Designing a nanobody against an SRPBCC family protein from Henriciella

The chemical problem at this site is that greasy side chains sit among charged ones of both signs. A binder has to cover a largely helical hydrophobic surface while accommodating the aspartates, glutamates and lysines around it. All structures and binding outcomes here are computed predictions, and none comes from an assay.

Target: MTQHVIEDDFATLTAPTTLLIKRWLPGKRERVWDYLTDSDLRRKWLAAGDMAPTPGHKFTLTWRNDDLSPDAPAPEGKSGEHSLDSEIVTFDPPEKLEFRWGNGTVTFKLEQKGEKTLLTLTHTGIETRSGRVGISTGWHSHLDLLVSEVSGTERDAFWTKYEALNKIYEERVPA

Starting nanobody: EVQLVESGGGVVQPGGSLRLSCVASRIIYRLILMAWYRQTPGNQRDWLATIFLDDTIRYADSVKGRFTVSRDNAKNTVYLQMNSLRPEDTALYYCRDILGRYWGQGTLVTVSS

A model of the two together, with the target as the first chain:
């Protein structure tokens, strides 16, 4: 059983414009898979949007981060709804989900490790430093909510964690 | 391995004061985002206050004006000063490291005549 080490929760760059971030989740890959692919479950930690299990399927992800952050206001300019038009690249349950994100790709990989699932997220094509800071902050904050949802444990307000992590990632992301 | 240790709980009369301490081990990431909660039997933990790295503090309405949070980075400690205590403040008080998702074991506060 892997002991939780907070440093392992942080996103890192595996190439100049590619980030990697991991989470240990309790239970089977099949349950975690539902939190990635079912719009009603995914909106609880990330974004709504119906996915068909077909490479090439176009769909829209819609974020309402204010709904994830009771009692904590959004930073200036970040409140409200935003959306991303995307396309399924790989839909291989319960192991791999891959979809487009602008000029890049987001890949979720799930590995069964005994009674736990290791989730690995790779996000490619993040061309600017400010983008790498923002996207690292966002994924870290959202993935911590996923851990809480899957574990049935206390949720922390999204914007509270986001604002603290943004300052940390400004320090951690190379120039 | 214990990452957070609360202390300072005890029995106090209504209107009294107590100061709680939360000592963090070195594995807590810089005390960046620390919070206080409390819990009564049979209920979920209630959020009380959060302190940020820049010393900004947010309070729940139920304790605003009566409770104060502070931090001493040299001692890896976060404090909760509780004034004007009421019987409904009786609870087990926890600190939380939000970034690491760690809870302390709690310290009991009893407010009674």
């Amino acid at each position: 059983m892997t002991q939780h080490v907070i440093e392992d929760d942080f996103a890192t760059l595996t190439a100049p414009t590619t980030l990697l971030i991991k989470r240990w989740l309790p239970g089977k890959r099949e349950r975690v898979w539902d939190y990635l692919t079912d719009s009603d479950l995914r909106r609880k930690w990330l974004a709504a949007g119906d996915m068909a299990p077909t490479p090439g399927h176009k769909f829209t992800l819609t974020w309402r981060n204010d709904d994830l952050s009771p009692d904590a206001p959004a930073p200036e300019g970040k409140s409200g709804e935003h959306s991303l038009d995307s396309e399924i690249v790989t839909f291989d349950p319960p192991e791999k989900l891959e979809f487009r994100w602008g000029n890049g790709t987001v890949t979720f990989k799930l590995e069964q490790k005994g009674e736990k699932t290791l989730l690995t997220l790779t996000h490619t094509g993040i061309e600017t430093r400010s983008g790498r800071v923002g996207i690292s902050t966002g994924w870290h904050s959202h993935l911590d909510l996923l851990v809480s949802e899957v574990s049935g444990t206390e949720r922390d307000a999204f914007w509270t964690k986001y604002e603290a992590l943004n300052k940390i990632y400004e320090e951690r992301v190379p120039a | 391995e214990v990452q957070l240790v609360e202390s300072g709980g005890g029995v106090v009369q209504p209107g009294g004061s107590l100061r709680l301490s939360c000592v963090a081990s070195r594995i807590i990431y810089r005390l960046i985002l620390m919070a206080w909660y409390r819990q009564t039997p049979g209920n979920q933990r209630d959020w009380l206050a959060t302190i940020f790295l820049d010393d900004t503090i947010r309070y729940a309405d139920s304790v605003k004006g009566r409770f104060t949070v502070s931090r001493d980075n040299a001692k890896n400690t976060v404090y909760l000063q509780m004034n004007s205590l009421r019987p409904e403040d009786t609870a087990l008080y926890y600190c939380r490291d939000i970034l690491g998702r760690y809870w302390g074991q709690g310290t009991l506060v009893t407010v009674s005549s």

Numbering runs sequentially along each chain, without an antibody numbering scheme. Each mutant is built on and compared with the template, meaning the best design so far.

1. I98V shortens a CDR3 residue that rests against target D156 and hydrogen-bonds through its backbone to K161. On this prediction, the substitution would make binding weaker. V98 keeps those contacts, but CDR2 rearranges: binder F52 gains target E163 and A164, and binder R58 trades the target's D71 backbone for a salt bridge with E163. Perhaps the missing methyl group lets the nanobody settle differently.

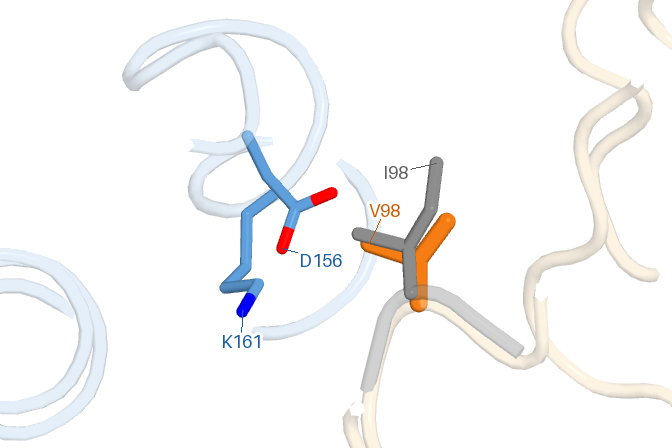
Binder I98V beside target D156 and K161, with the old side chain gray, the new one orange and target residues blue. Dashes in these pictures mark polar contacts in a single prediction; a bond that most other predictions lack is treated as absent in the text.

2. R30A and R58G remove two binder arginines. R30 in CDR1 pairs with target E171, while R58 in CDR2 hydrogen-bonds to the D71 backbone and lies against A72 and P73. This mutant falls far below the template in predicted binding. No reliable pose emerges. Lost polar contacts or a floppier CDR2 could be responsible, but the pair cannot be separated.

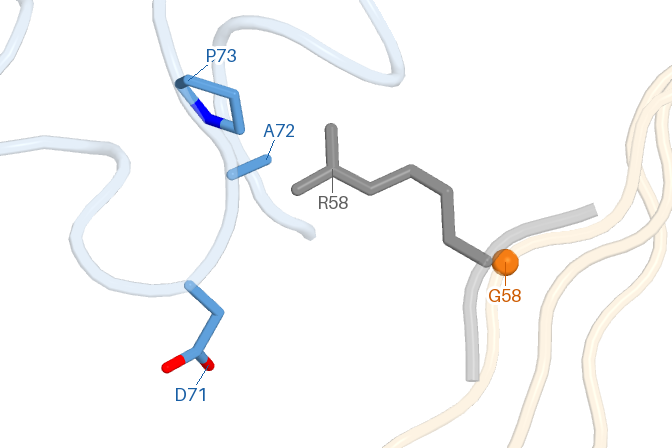
Binder R58G with target D71, A72 and P73.

3. I98Y puts an aromatic ring where the binder's isoleucine meets target D156 and K161. If it is introduced, the computed verdict is severe impairment. The complex cannot be modeled with confidence. Taken with the valine result, this suggests a space that suits isoleucine's particular size and shape.

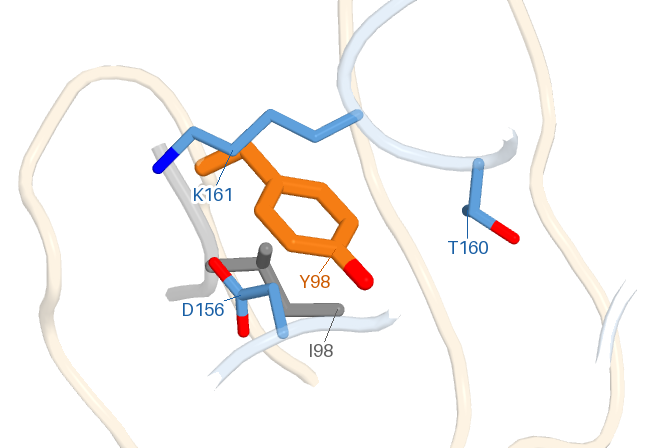
Binder I98Y with target D156, T160 and K161.

4. F52L and T56N both lie in CDR2, where F52 leans on target T160 and T56 has no persistent partner. Modeled together, they appear to enhance binding, and this mutant becomes the template. Neither new residue holds a steady contact, and binder R58 loses its bond to target D71. The contacts do not explain the gain, and neither substitution can claim it alone.

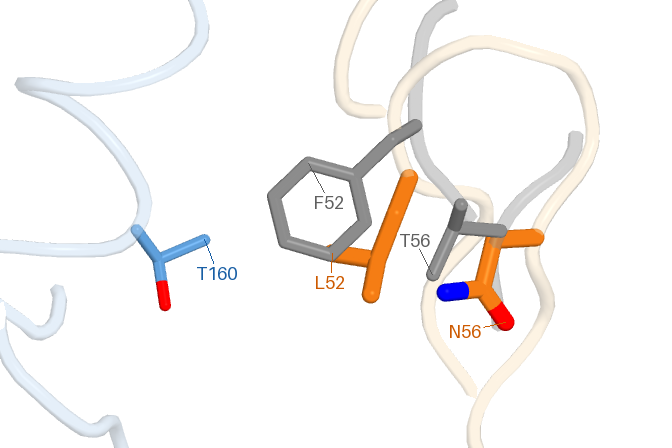
Binder F52L and T56N, with target T160.

5. L53D adds a negative charge at a CDR2 position with no lasting target contact. The predicted consequence is greatly weakened binding. There is no trustworthy pose to inspect. One guess is that, in this template, an aspartate sits badly next to the binder's own D54 and D55.

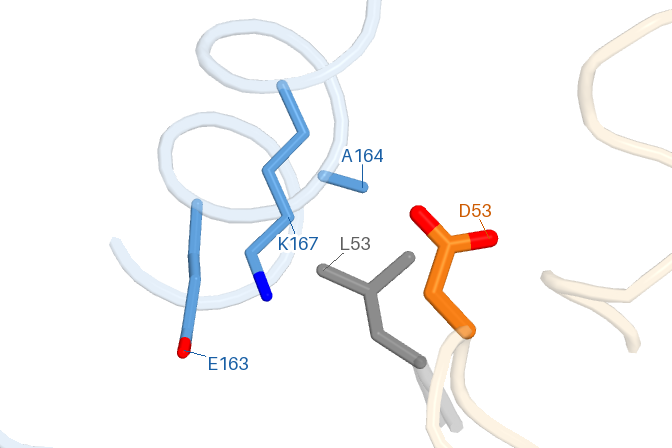
Binder L53D laid onto the earlier design's pose, with target E163, A164 and K167.

6. L99I moves the branch point of a CDR3 side chain that touches target I6 and L165. Here, predicted binding stays about where it was, so the template is unchanged. I99 keeps L165 and exchanges I6 for I168, while binder L33 loses target K161 and binder Y102 loses its hydrogen bond to H4. Either isomer seems able to cover this hydrophobic patch.

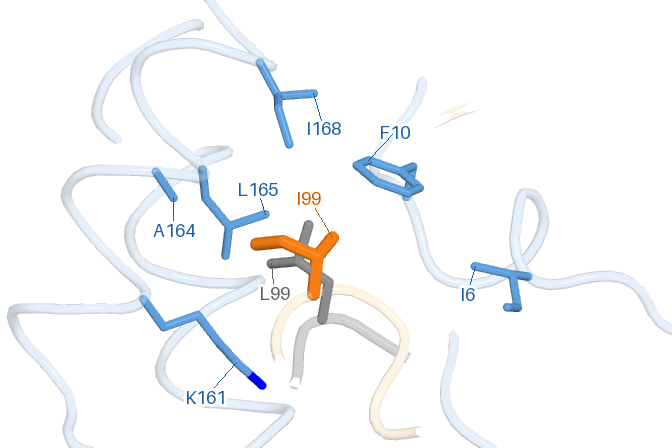
Binder L99I among target I6, F10, K161, A164, L165 and I168.

7. G100R adds a long, charged side chain to a CDR3 glycine whose backbone hydrogen-bonds to target H4. On this prediction, binding would be much weaker. R100 lies against target I6 and binder R45 reaches E154, but both position 100 and binder Y102 lose their bonds to H4. The loop probably needs glycine's small size or backbone freedom to approach that residue.

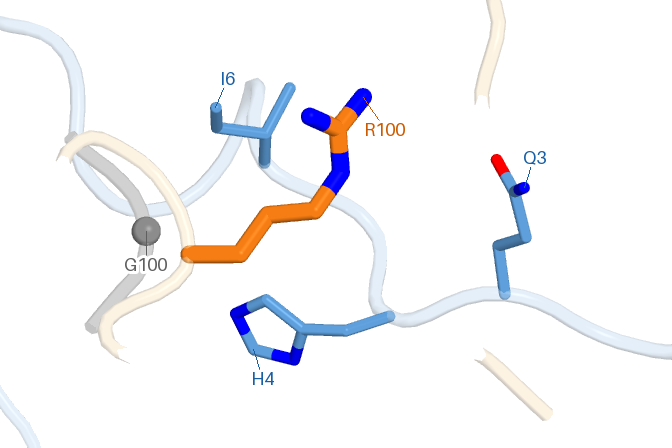
Binder G100R with target Q3, H4 and I6.

8. Y29S, R58I, R96K and L99G span all three CDRs. Y29 touches target I6, R58 only grazes A72 and T160, R96 pairs with D156, and L99 covers I6 and L165. The mutant badly underperforms the template in modeled binding, and yields no dependable pose. Stripping hydrophobic bulk from positions 29 and 99 is a plausible cause, though no substitution is isolated.

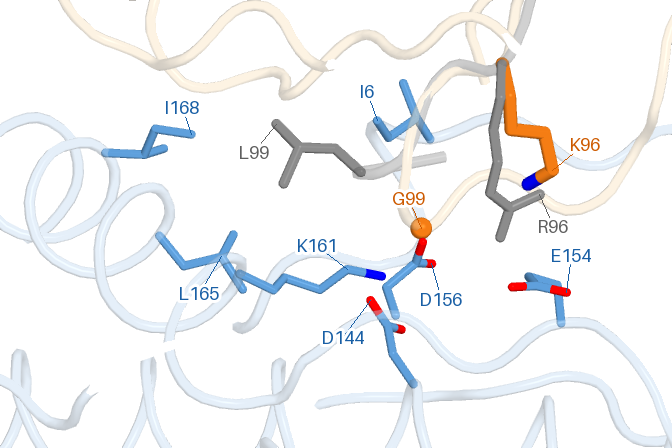
Binder L99G and R96K laid onto the earlier design's pose, with target I6, D144, E154, D156, K161, L165 and I168.

9. I98F, L99I, G100E and R101K rewrite a stretch of CDR3. I98 meets target D156 and K161, L99 meets I6 and L165, and G100 bonds to H4. R101 forms salt bridges with D9 and D144 and touches V147, close to the positive R23 and K161. The computed verdict is a large impairment, with no credible pose. L99I was tolerated alone, so suspicion falls on the others, especially as a ring at 98 and a side chain at 100 have each fared poorly.

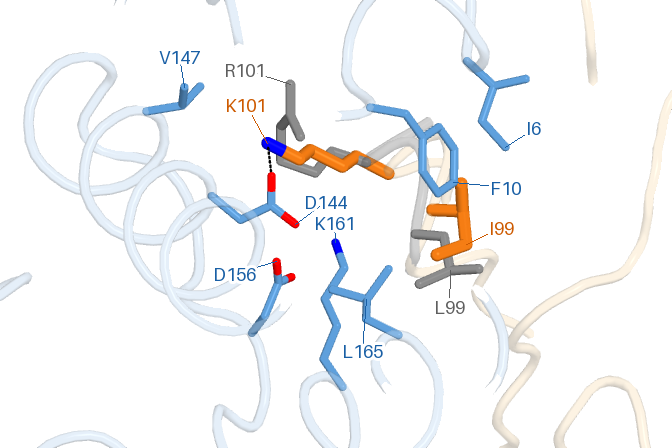
Binder R101K and L99I with target I6, F10, D144, V147, D156, K161 and L165.

10. I28P, L53D, D54E and L99I come together. Binder I28 in CDR1 and L53 have no regular partners, D54 pairs with target K167, and L99 touches I6 and L165. The set appears to enhance modeled binding, and all four enter the template. P28 now sits against target I6 and E7, D53 takes over K167 as E54 lets go, and I99 covers L165 and I168. Binder I32 adds target A164 and K167 and framework Y37 reaches E154, though Y102 loses its bond to H4. Since L53D alone did so badly, its effect evidently depends on context. D54E may make room for it, but that is untested.

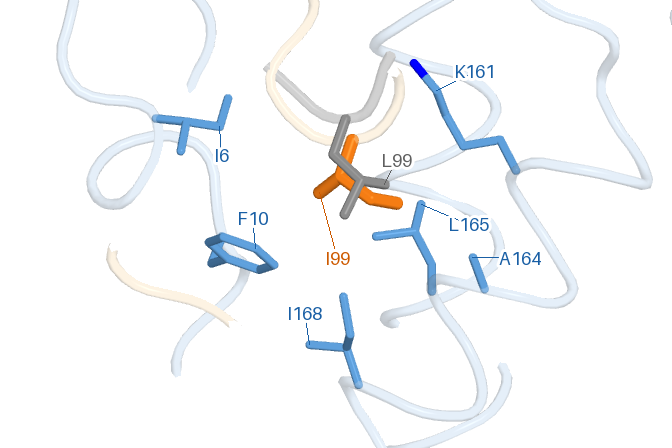
Binder L99I with target I6, F10, K161, A164, L165 and I168.

11. R58G and I98L alter the arginine that again bonds to the target's D71 backbone and the isoleucine at D156 and K161. The predicted consequence is weakened binding. G58 holds on to nothing, and L98 keeps the backbone bond but leaves D156. Binder R96 loses target E154 and D156, with R101 picking up the latter, and Y37 also loses E154. Leucine's different branching may disturb this acidic edge, although R58G could contribute.

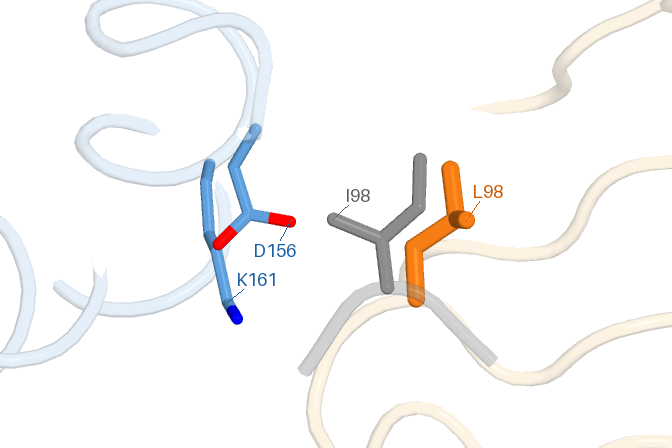
Binder I98L with target D156 and K161.

12. N56D turns a CDR2 amide that just brushes target E163 into an acid. With this substitution, predicted binding gets worse. D56 finds no stable partner, binder L52 loses E163, and R58 loses its bond to target D71. Repulsion from E163 may be pushing the loop away.

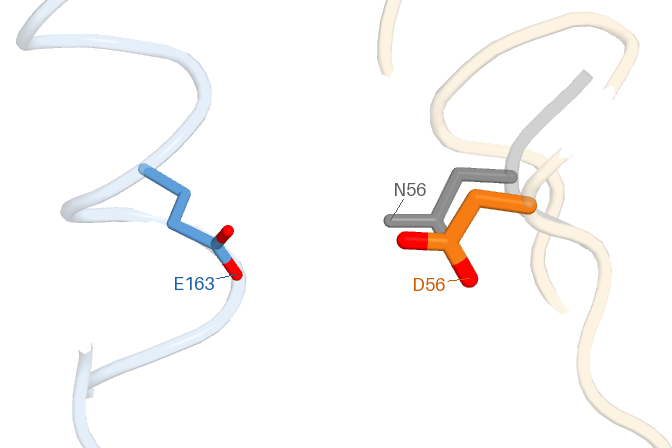
Binder N56D with target E163.

13. I57K places a positive charge at a CDR2 position that makes no consistent target contact. On this prediction, it would make binding weaker. K57 finds no partner either, yet binder D53 loses its salt bridge with target K167. The effect looks indirect, perhaps because isoleucine helps support the loop's shape.

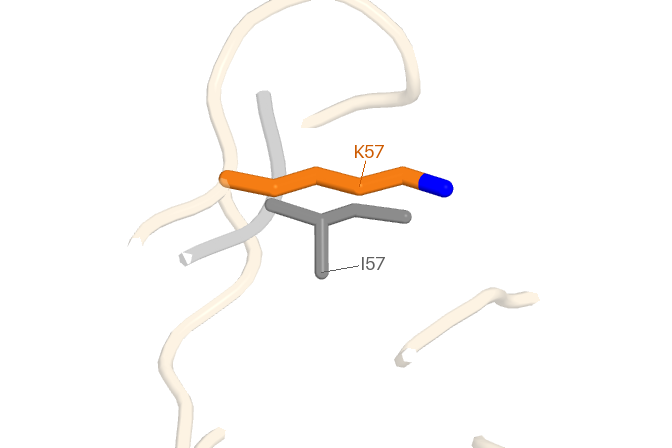
Binder I57K, with no target residue near enough to draw.

14. I32M and N56D change a CDR1 residue nestled against target A164, K167 and I168, and the asparagine skimming E163. This mutant underperforms the template in predicted binding. M32 gives up A164, D56 sits near the like-charged E163, and binder R58 again loses target D71. N56D was unfavorable alone, so methionine's own effect is unclear.

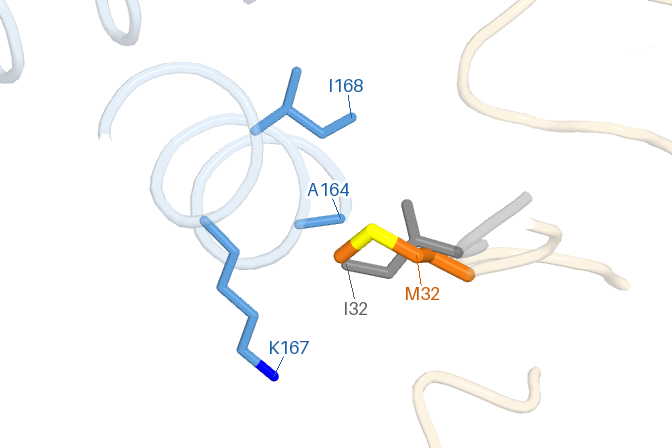
Binder I32M with target A164, K167 and I168.

15. R30G removes the CDR1 arginine that pairs with target E171. The computed verdict is improvement, and the mutant becomes the template. G30 has no steady target contact, so the contacts offer no explanation. Glycine might let CDR1 relax. The salt bridge seems dispensable here, so the poor showing of R30A with R58G may reflect the alanine, the loss of R58 or the earlier template.

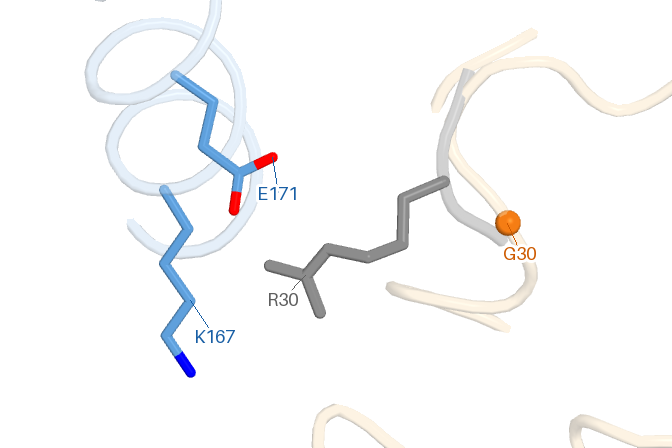
Binder R30G with target K167 and E171.

That last mutant is the best overall. It carries I28P, R30G, F52L, L53D, D54E, T56N and L99I, has a confidently modeled interface, and is predicted to bind far better than the starting nanobody.

Final nanobody: EVQLVESGGGVVQPGGSLRLSCVASRIPYGLILMAWYRQTPGNQRDWLATILDEDNIRYADSVKGRFTVSRDNAKNTVYLQMNSLRPEDTALYYCRDIIGRYWGQGTLVTVSS

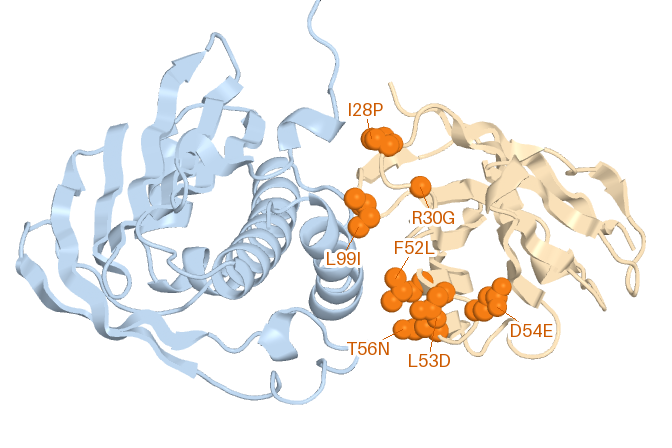
The whole final complex, with the target pale blue, the binder pale orange and side chains that differ from the start as orange spheres.

So what does this target want? The predictions favor hydrophobic cover for its I6, F10, A164, L165 and I168, supplied by binder P28, Y29, I32, L33 and I99, with leucine about as good at 99. They favor isoleucine at 98 and glycine at 100, which appear to seat CDR3.

Around that core, the favored design matches charges: binder R96 with target D156, R101 with D9 and D144, and D53 with K167, the last seen only with its companion substitutions. Binder R58 and Y102 hydrogen-bond to the target backbone at D71 and H4, while framework Y37 and W103 lie against E154. Several of these were never varied alone, so their roles rest on the modeled contacts.

The predictions argue against valine or a ring at binder position 98, a bulky residue at 100, an acid at 56 beside target E163, lysine at 57, and L53D on its own. They do not require every available salt bridge, since the best design leaves target E171 without its arginine.